Engineer: The target is a ketosteroid isomerase-like protein from Deinococcales. Its site combines aromatic-rich helices with neighbouring loops and strands, and the binder is a nanobody.

Target sequence: MNDQEILNFLRRHLESIYTRDWITYQATTAEDLALYEHFVTPHRQDGLAFHRFMIENSWATGGRSHHLSLLEPRVQWLADGQVAVISYTLMLSLASDSGIEHRSVNETRVIENREGEWQVVHVHKSPAGA

Starting nanobody: EVQLVESGGGLVQPGGSLRLSCAASGFTFSDYWMSWVRQAPGKGLEWIGRIRDDGDTKYNPSLQSLVTISRDNSKNTLYLQMNSLRAEDTATYYCARHPQYPGGKMYWGQGTTVTVSS

Modelled complex:
């Protein structure tokens, strides 16, 4: 596993959220996930049950095109290449009736190789600038 | 400013029923999807369900037979009817306004506490 391969994994994982692909999301995410997502709640979210509902039902996404950009990603390898910490700014671009809107968030995701399966085990999000 | 105020919580016996209300102000209530979410003591957040602006509902499958979400757009009020309550339904219940896009902000009420106990 190298930088390009783990970034490809990350892109697949992220796209599964915004396309409501539960099968791919579950296959790429640990059952014991810990998540801080400041724009949803200040509390830590544990496990996958809340995320399943959120992915499937949190917003009206029908009819809007989207694009995900990973800005300035940095990969840090730990535990002899068994853990990747990836830090980046995620930019979501949305088509709307009034043009194209951009939203950004700084994210850190920790990805661990568990018995040959790479899984996201921790997510921390924080505000990006305007 | 967006405000959501839950009410109707309290002590209820197992097998009982309870109706919670959420009074909304500071936005055009009829334009937004709304949810009920709960948090049991020492547990994570659990979605109960959401209701669309047109009244269409979806529920957490584990709770679907026990709950009904409704809204009255003329009163800017969201409701949660709960039936056949069990001790495990003891939690703080939150009203929440959905964002209209991924990554948008959710707005939460302060919550109302429901205790199911003999």
């Amino acid at each position: 596993m190298n930088d390009q391969e783990i970034l490809n994994f990350l892109r697949r994982h992220l796209e599964s959220i915004y396309t409501r692909d539960w099968i791919t999301y579950q296959a790429t995410t640990a059952e014991d996930l810990a998540l801080y997502e400041h724009f949803v709640t200040p509390h830590r979210q544990d496990g996958l049950a809340f995320h399943r509902f959120m992915i499937e039902n949190s917003w009206a996404t029908g009819g809007r095109s989207h694009h995900l950009s990973l800005l300035e990603p940095r990969v840090q390898w730990l535990a002899d290449g068994q853990v990747a910490v990836i830090s980046y700014t995620l930019m979501l671009s949305l088509a709307s009736d009034s043009g194209i809107e951009h939203r950004s968030v700084n994210e850190t995701r920790v990805i661990e190789n568990r018995e040959g399966e790479w899984q996201v085990v921790h997510v921390h999000k924080s505000p990006a600038g305007a | 400013e967006v405000q959501l105020v839950e009410s109707g919580g309290g002590l209820v016996q197992p097998g009982g029923s309870l109706r919670l209300s959420c009074a909304a102000s500071g936005f055009t209530f009829s334009d937004y999807w709304m949810s009920w979410v709960r948090q049991a003591p020492g547990k994570g957040l659990e979605w109960i369900g959401r209701i669309r602006d047109d009244g269409d509902t979806k529920y957490n499958p584990s709770l679907q037979s026990l709950v009904t979400i409704s809204r009255d757009n003329s009163k800017n009020t969201l409701y949660l009817q709960m039936n056949s309550l069990r001790a495990e339904d003891t939690a703080t219940y939150y009203c929440a306004r959905h964002p209209q896009y991924p990554g948008g902000k959710m707005y939460w009420g302060q919550g109302t506490t429901v205790t199911v106990s003999s």

Analyst: Numbering runs sequentially along each chain, and every swap is in the binder. All structures and binding effects here are computed rather than measured, so they may be mistaken.

Engineer: The first trial is G103L in CDR3, where the glycine only grazes target F39. Does the binder become less sticky?

Analyst: No, it is predicted to become stickier. Leucine nestles against target Y18, F39, L92, R103 and V105, probably filling a largely hydrophobic pocket that glycine leaves empty. This becomes the reference, the best design so far, on which further swaps are made and judged.

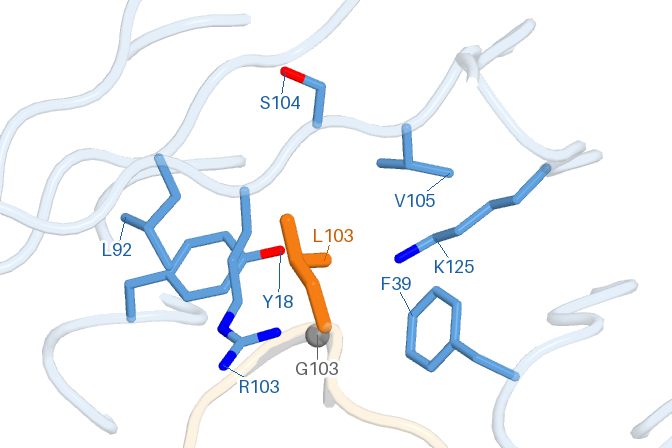
G103L, with the old residue gray, the new one orange and target residues, including Y18, F39, L92 and V105, blue. Dashes in these pictures mark polar contacts in a single prediction; a bond that most other predictions lack is treated as absent in the text.

Engineer: Binder Y101 rests against target R103. Is Y101F neutral for binding?

Analyst: Yes, it is modelled as neutral, so the reference stands. Phenylalanine keeps that contact, suggesting the hydroxyl adds little here.

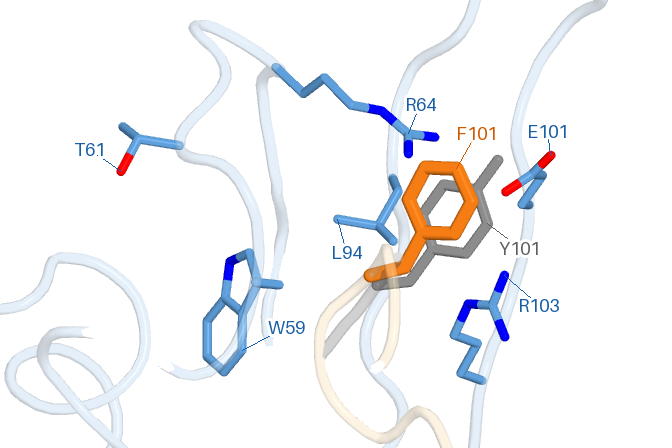
Y101F near target L94 and R103.

Engineer: Binder P99 brushes target S58 and W59, while binder M106 pairs backbones with target F39 and lies against V40 and M54. Does P99L with M106W improve binding?

Analyst: No, the prediction is roughly neutral, and neither is kept. Tryptophan preserves methionine's contacts and hydrogen-bonds to target S58, while leucine stays peripheral. Binder W33 loses target W59 and A60, so gains and losses may cancel.

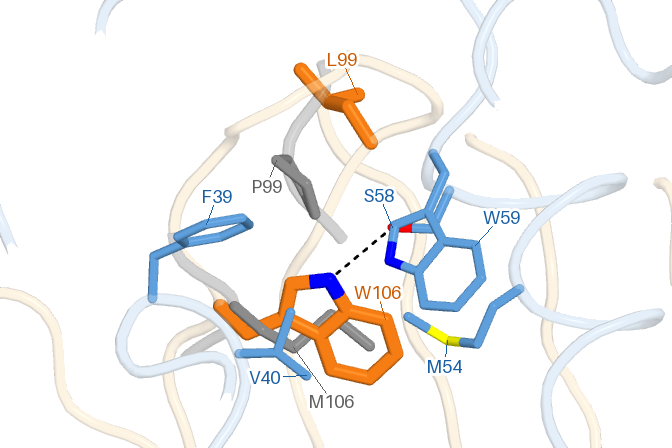
P99L and M106W with target F39, V40, M54 and S58.

Engineer: Back to binder Y101, against target R103. Does Y101W make the binder less sticky?

Analyst: No, it is expected to be about equally sticky, and tyrosine stays. The larger ring also reaches target R64, L94 and S96, but the extra contact brings no clear benefit.

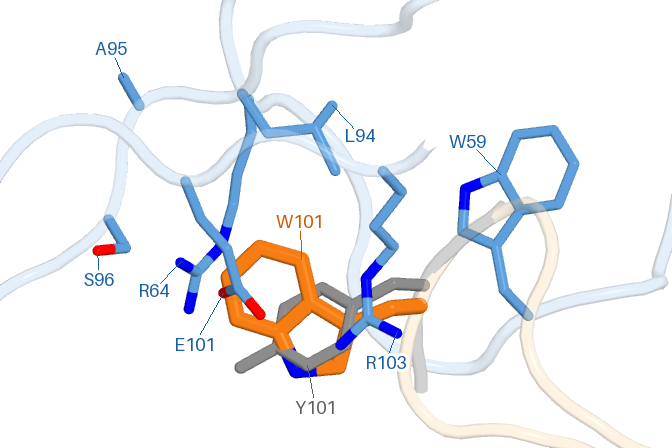
Y101W among target R64, L94, S96 and R103.

Engineer: Binder Y59 in CDR2 has no lasting contact, and binder G104 skims target F39. Is Y59L with G104P neutral?

Analyst: No, it is predicted to be detrimental, and both are dropped. Neither new side chain makes much contact, and binder H98 loses its hydrogen bond to the target S58 backbone. Proline may constrain the loop awkwardly, though either swap could be responsible.

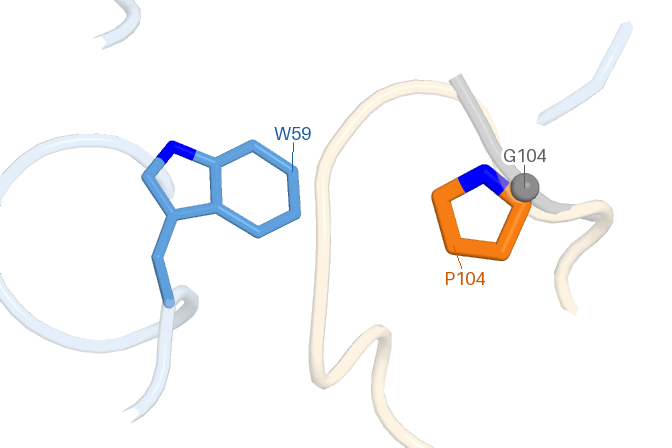
G104P beside target W59.

Engineer: Binder P102 sits against target Y18, W59 and L92, while binder G104 hardly reaches the target. Does P102L with G104L improve binding?

Analyst: No, it computes as roughly neutral, leaving the reference unchanged. Binder L102 keeps those partners and adds a backbone hydrogen bond to target R103, while binder L104 stays marginal. Leucine seems an adequate hydrophobic substitute for proline in this setting.

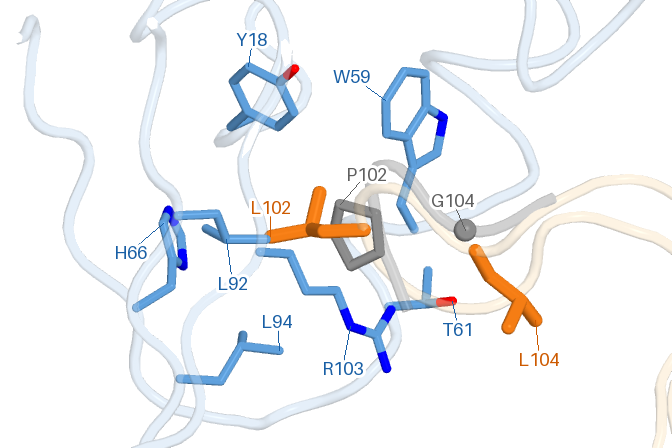
P102L and G104L with target Y18, W59, L92 and R103.

Engineer: Binder P99 lightly touches target S58 and W59, and binder Q100 skirts target A60 and T61. With P99N and Q100Y, is the binder less sticky?

Analyst: Yes, less sticky in the prediction, so neither carries forward. Both new residues merely brush target W59, and binder H98 loses its bond to the target S58 backbone. That loss may contribute.

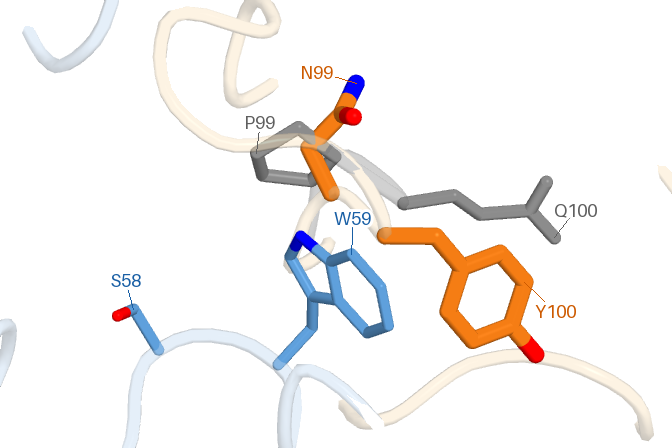
P99N and Q100Y near target S58 and W59.

Engineer: Binder R50 in CDR2 leans on target F53 and N57. Is R50E a neutral change?

Analyst: No, it is modelled as detrimental, and arginine stays. Glutamate keeps target N57 but loses F53, and binder W33 loses target N57, W59 and A60. Arginine's long chain and flat, positive tip probably suit the aromatic ring better than a shorter acid does.

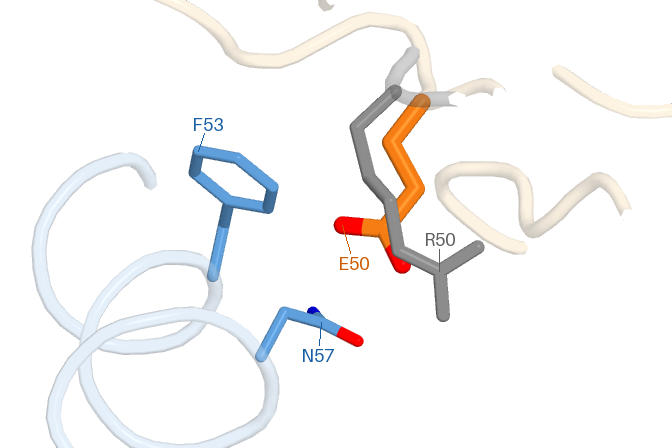
R50E beside target F53 and N57.

Engineer: Binder R50 has those same partners, and binder L103 fills the pocket by target Y18 and F39. Does R50K with L103K improve binding?

Analyst: No, predicted binding worsens, and both are discarded. Binder K50 loses target F53. Binder K103 hydrogen-bonds to target Y18 and forms a salt bridge with E107, but approaches the target's positive K125. Burying a charge may cost more than those bonds repay, although the two swaps cannot be separated.

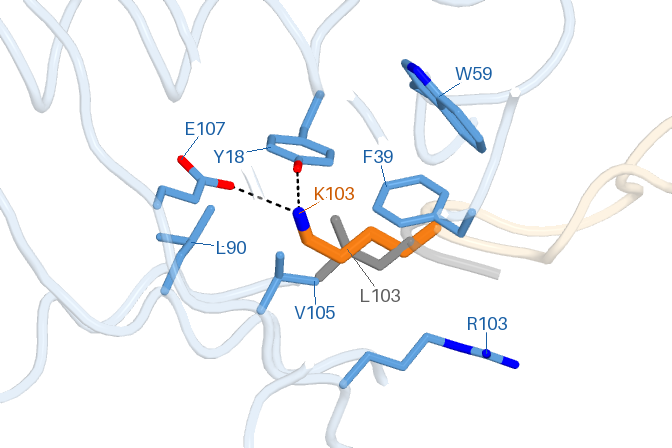
L103K among target Y18, F39, V105 and E107.

Engineer: Next come Y101L and G104E, where tyrosine rests on target R103 and glycine grazes target F39. Does the binder become less sticky?

Analyst: No, it is predicted to be stickier, and both swaps join the reference. Leucine keeps the contact with target R103, which glutamate just reaches. Binder R50 and H98 gain hydrogen bonds to target N57 and S58, respectively, while binder W33 loses contacts. An acid near arginine may help, but neither swap is tested alone.

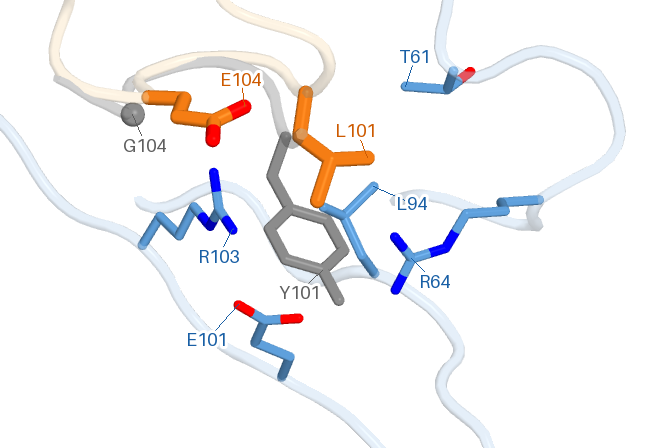
Y101L and G104E with target R64, L94 and R103.

Engineer: Binder P102 now nestles against target Y18, W59, T61 and L92, its backbone bonding to target R103. Is P102S neutral?

Analyst: No, the computed effect is detrimental, so proline remains. Serine keeps the backbone bond and target Y18 but loses the rest. It is probably too small and polar for this patch.

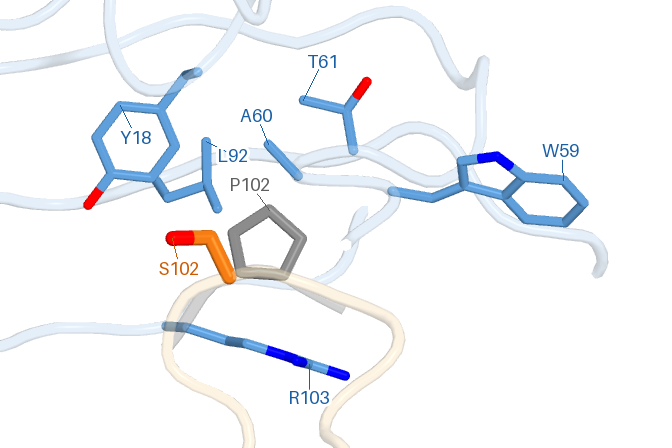
P102S near target Y18, W59, T61 and L92.

Engineer: Binder Y59 now just reaches target F53. Does Y59M improve binding?

Analyst: No, it is predicted to be roughly neutral and is not kept. Methionine makes the same glancing contact, suggesting a position at the edge of the interface.

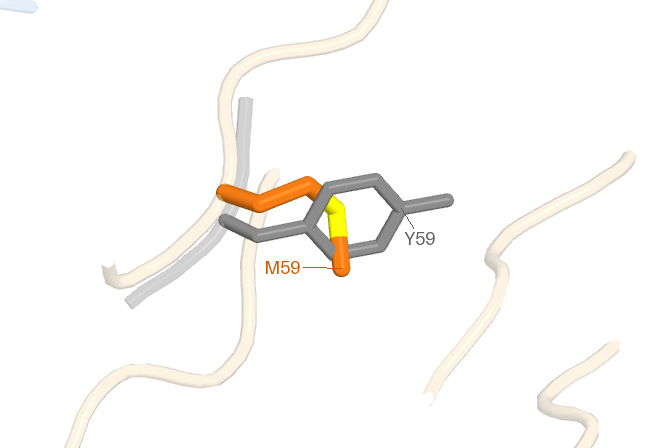
Y59M, with no target residue close enough to be drawn.

Engineer: Binder P102 covers the patch around target W59, and binder K105 brushes target F39. Does P102L with K105I leave the binder less sticky?

Analyst: Yes, far less sticky by prediction, and the reference stands. Leucine loses target W59 and T61, isoleucine makes little contact, and binder W47 and R50 lose hydrogen bonds to the target backbone. P102L is tolerated in its earlier pairing, so K105I or the altered surrounding loop may be responsible.

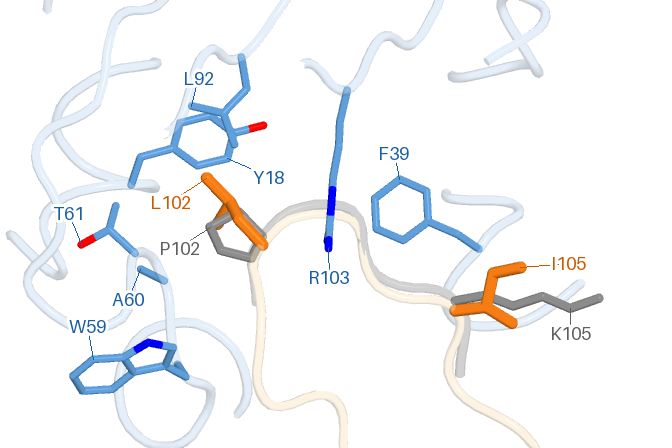
P102L and K105I with target Y18, F39, W59 and L92.

Engineer: Binder W33 in CDR1 lies against target S58, and binder K58 in CDR2 against target N57. Is W33L with K58N neutral for binding?

Analyst: No, it is modelled as beneficial, and both enter the reference. Leucine only grazes target N57, and asparagine has no lasting contact, so their own contacts do not explain the gain. Binder S35 now meets target F53, and binder R50 bonds to the side chain of target N57 instead of its backbone, while binder W47 loses some contact. Smaller residues may let this face settle differently.

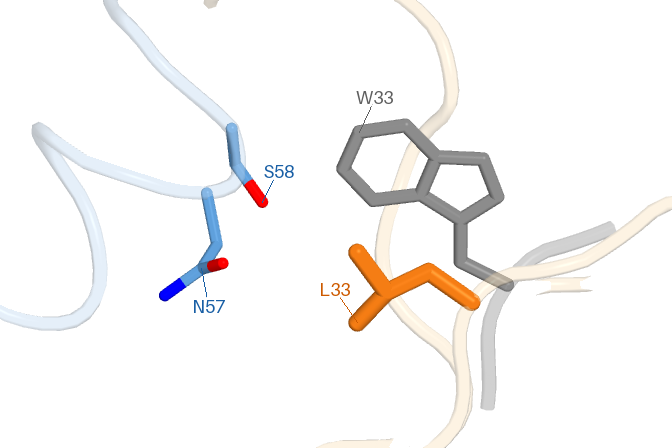
W33L beside target N57 and S58.

Engineer: Binder S35 in CDR1 touches target F53, and binder E104 now forms a salt bridge with target R103. Does S35E with E104F improve binding?

Analyst: No, it makes predicted binding far worse, and both are dropped. Phenylalanine touches target R103 without the salt bridge, and the new glutamate scarcely meets target F53. Binder H98 also loses that ring, and binder P99 loses target S58 and W59. Breaking the charge pair and putting an acid beside an aromatic surface could both hurt.

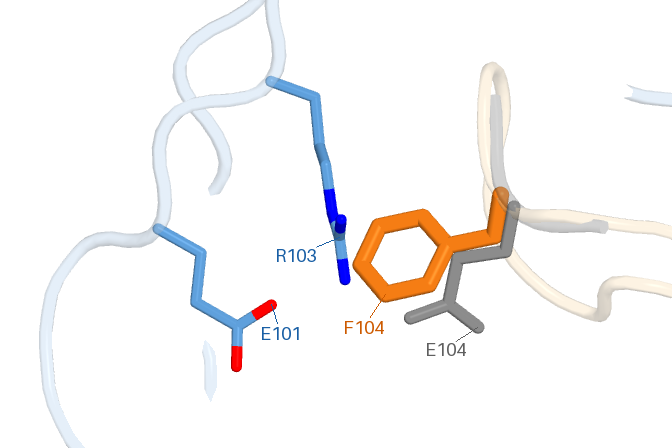
E104F near target E101 and R103.

Engineer: Binder P99 now rests on target S58 and W59, while binder L101 loosely borders several target residues, including R64 and R103. With P99M and L101D, does the binder become less sticky?

Analyst: Yes, it is expected to be far less sticky, so neither is kept. Aspartate forms salt bridges with both arginines, while methionine trades proline's partners for target M54. Losing proline's fit, or stripping water from the acid, may outweigh the bridges.

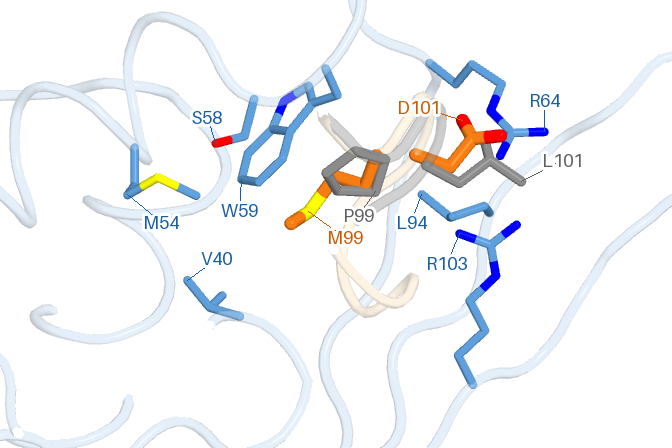
P99M and L101D with target M54, W59, R64 and R103.

Engineer: Which design is best overall?

Analyst: The one carrying W33L, K58N, Y101L, G103L and G104E. It is predicted to bind far better than the start, with a confidently modelled interface.

Final nanobody: EVQLVESGGGLVQPGGSLRLSCAASGFTFSDYLMSWVRQAPGKGLEWIGRIRDDGDTNYNPSLQSLVTISRDNSKNTLYLQMNSLRAEDTATYYCARHPQLPLEKMYWGQGTTVTVSS

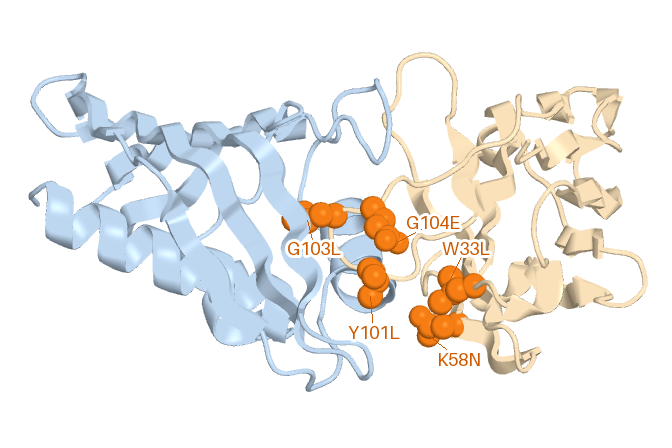
The whole final complex, with the target pale blue, the binder pale orange and side chains that differ from the start as orange spheres.

Engineer: What does this target want from a binder?

Analyst: The predictions favor hydrophobic CDR3 residues against target Y18, F39, W59, L92 and V105. Binder L103 is the clearest case, supported by P102. They also favor a binder acid at 104 facing target R103 and proline at 99, though that evidence comes from paired swaps.

Along the target's F50 to S58 stretch, the favored binder offers hydrophobic V37, L45 and W47, a small S35, and hydrogen bonds from R50 and H98. Binder M106 and W108 bond to the backbone at target F39 and V40. Binder position 101 accepts various aromatic or hydrophobic side chains.

The predictions argue against serine at binder position 102 and glutamate at 50, and less certainly against charges at 35, 101 and 103. Extra contacts or salt bridges do not ensure better predicted binding, especially when existing hydrophobic contacts are lost.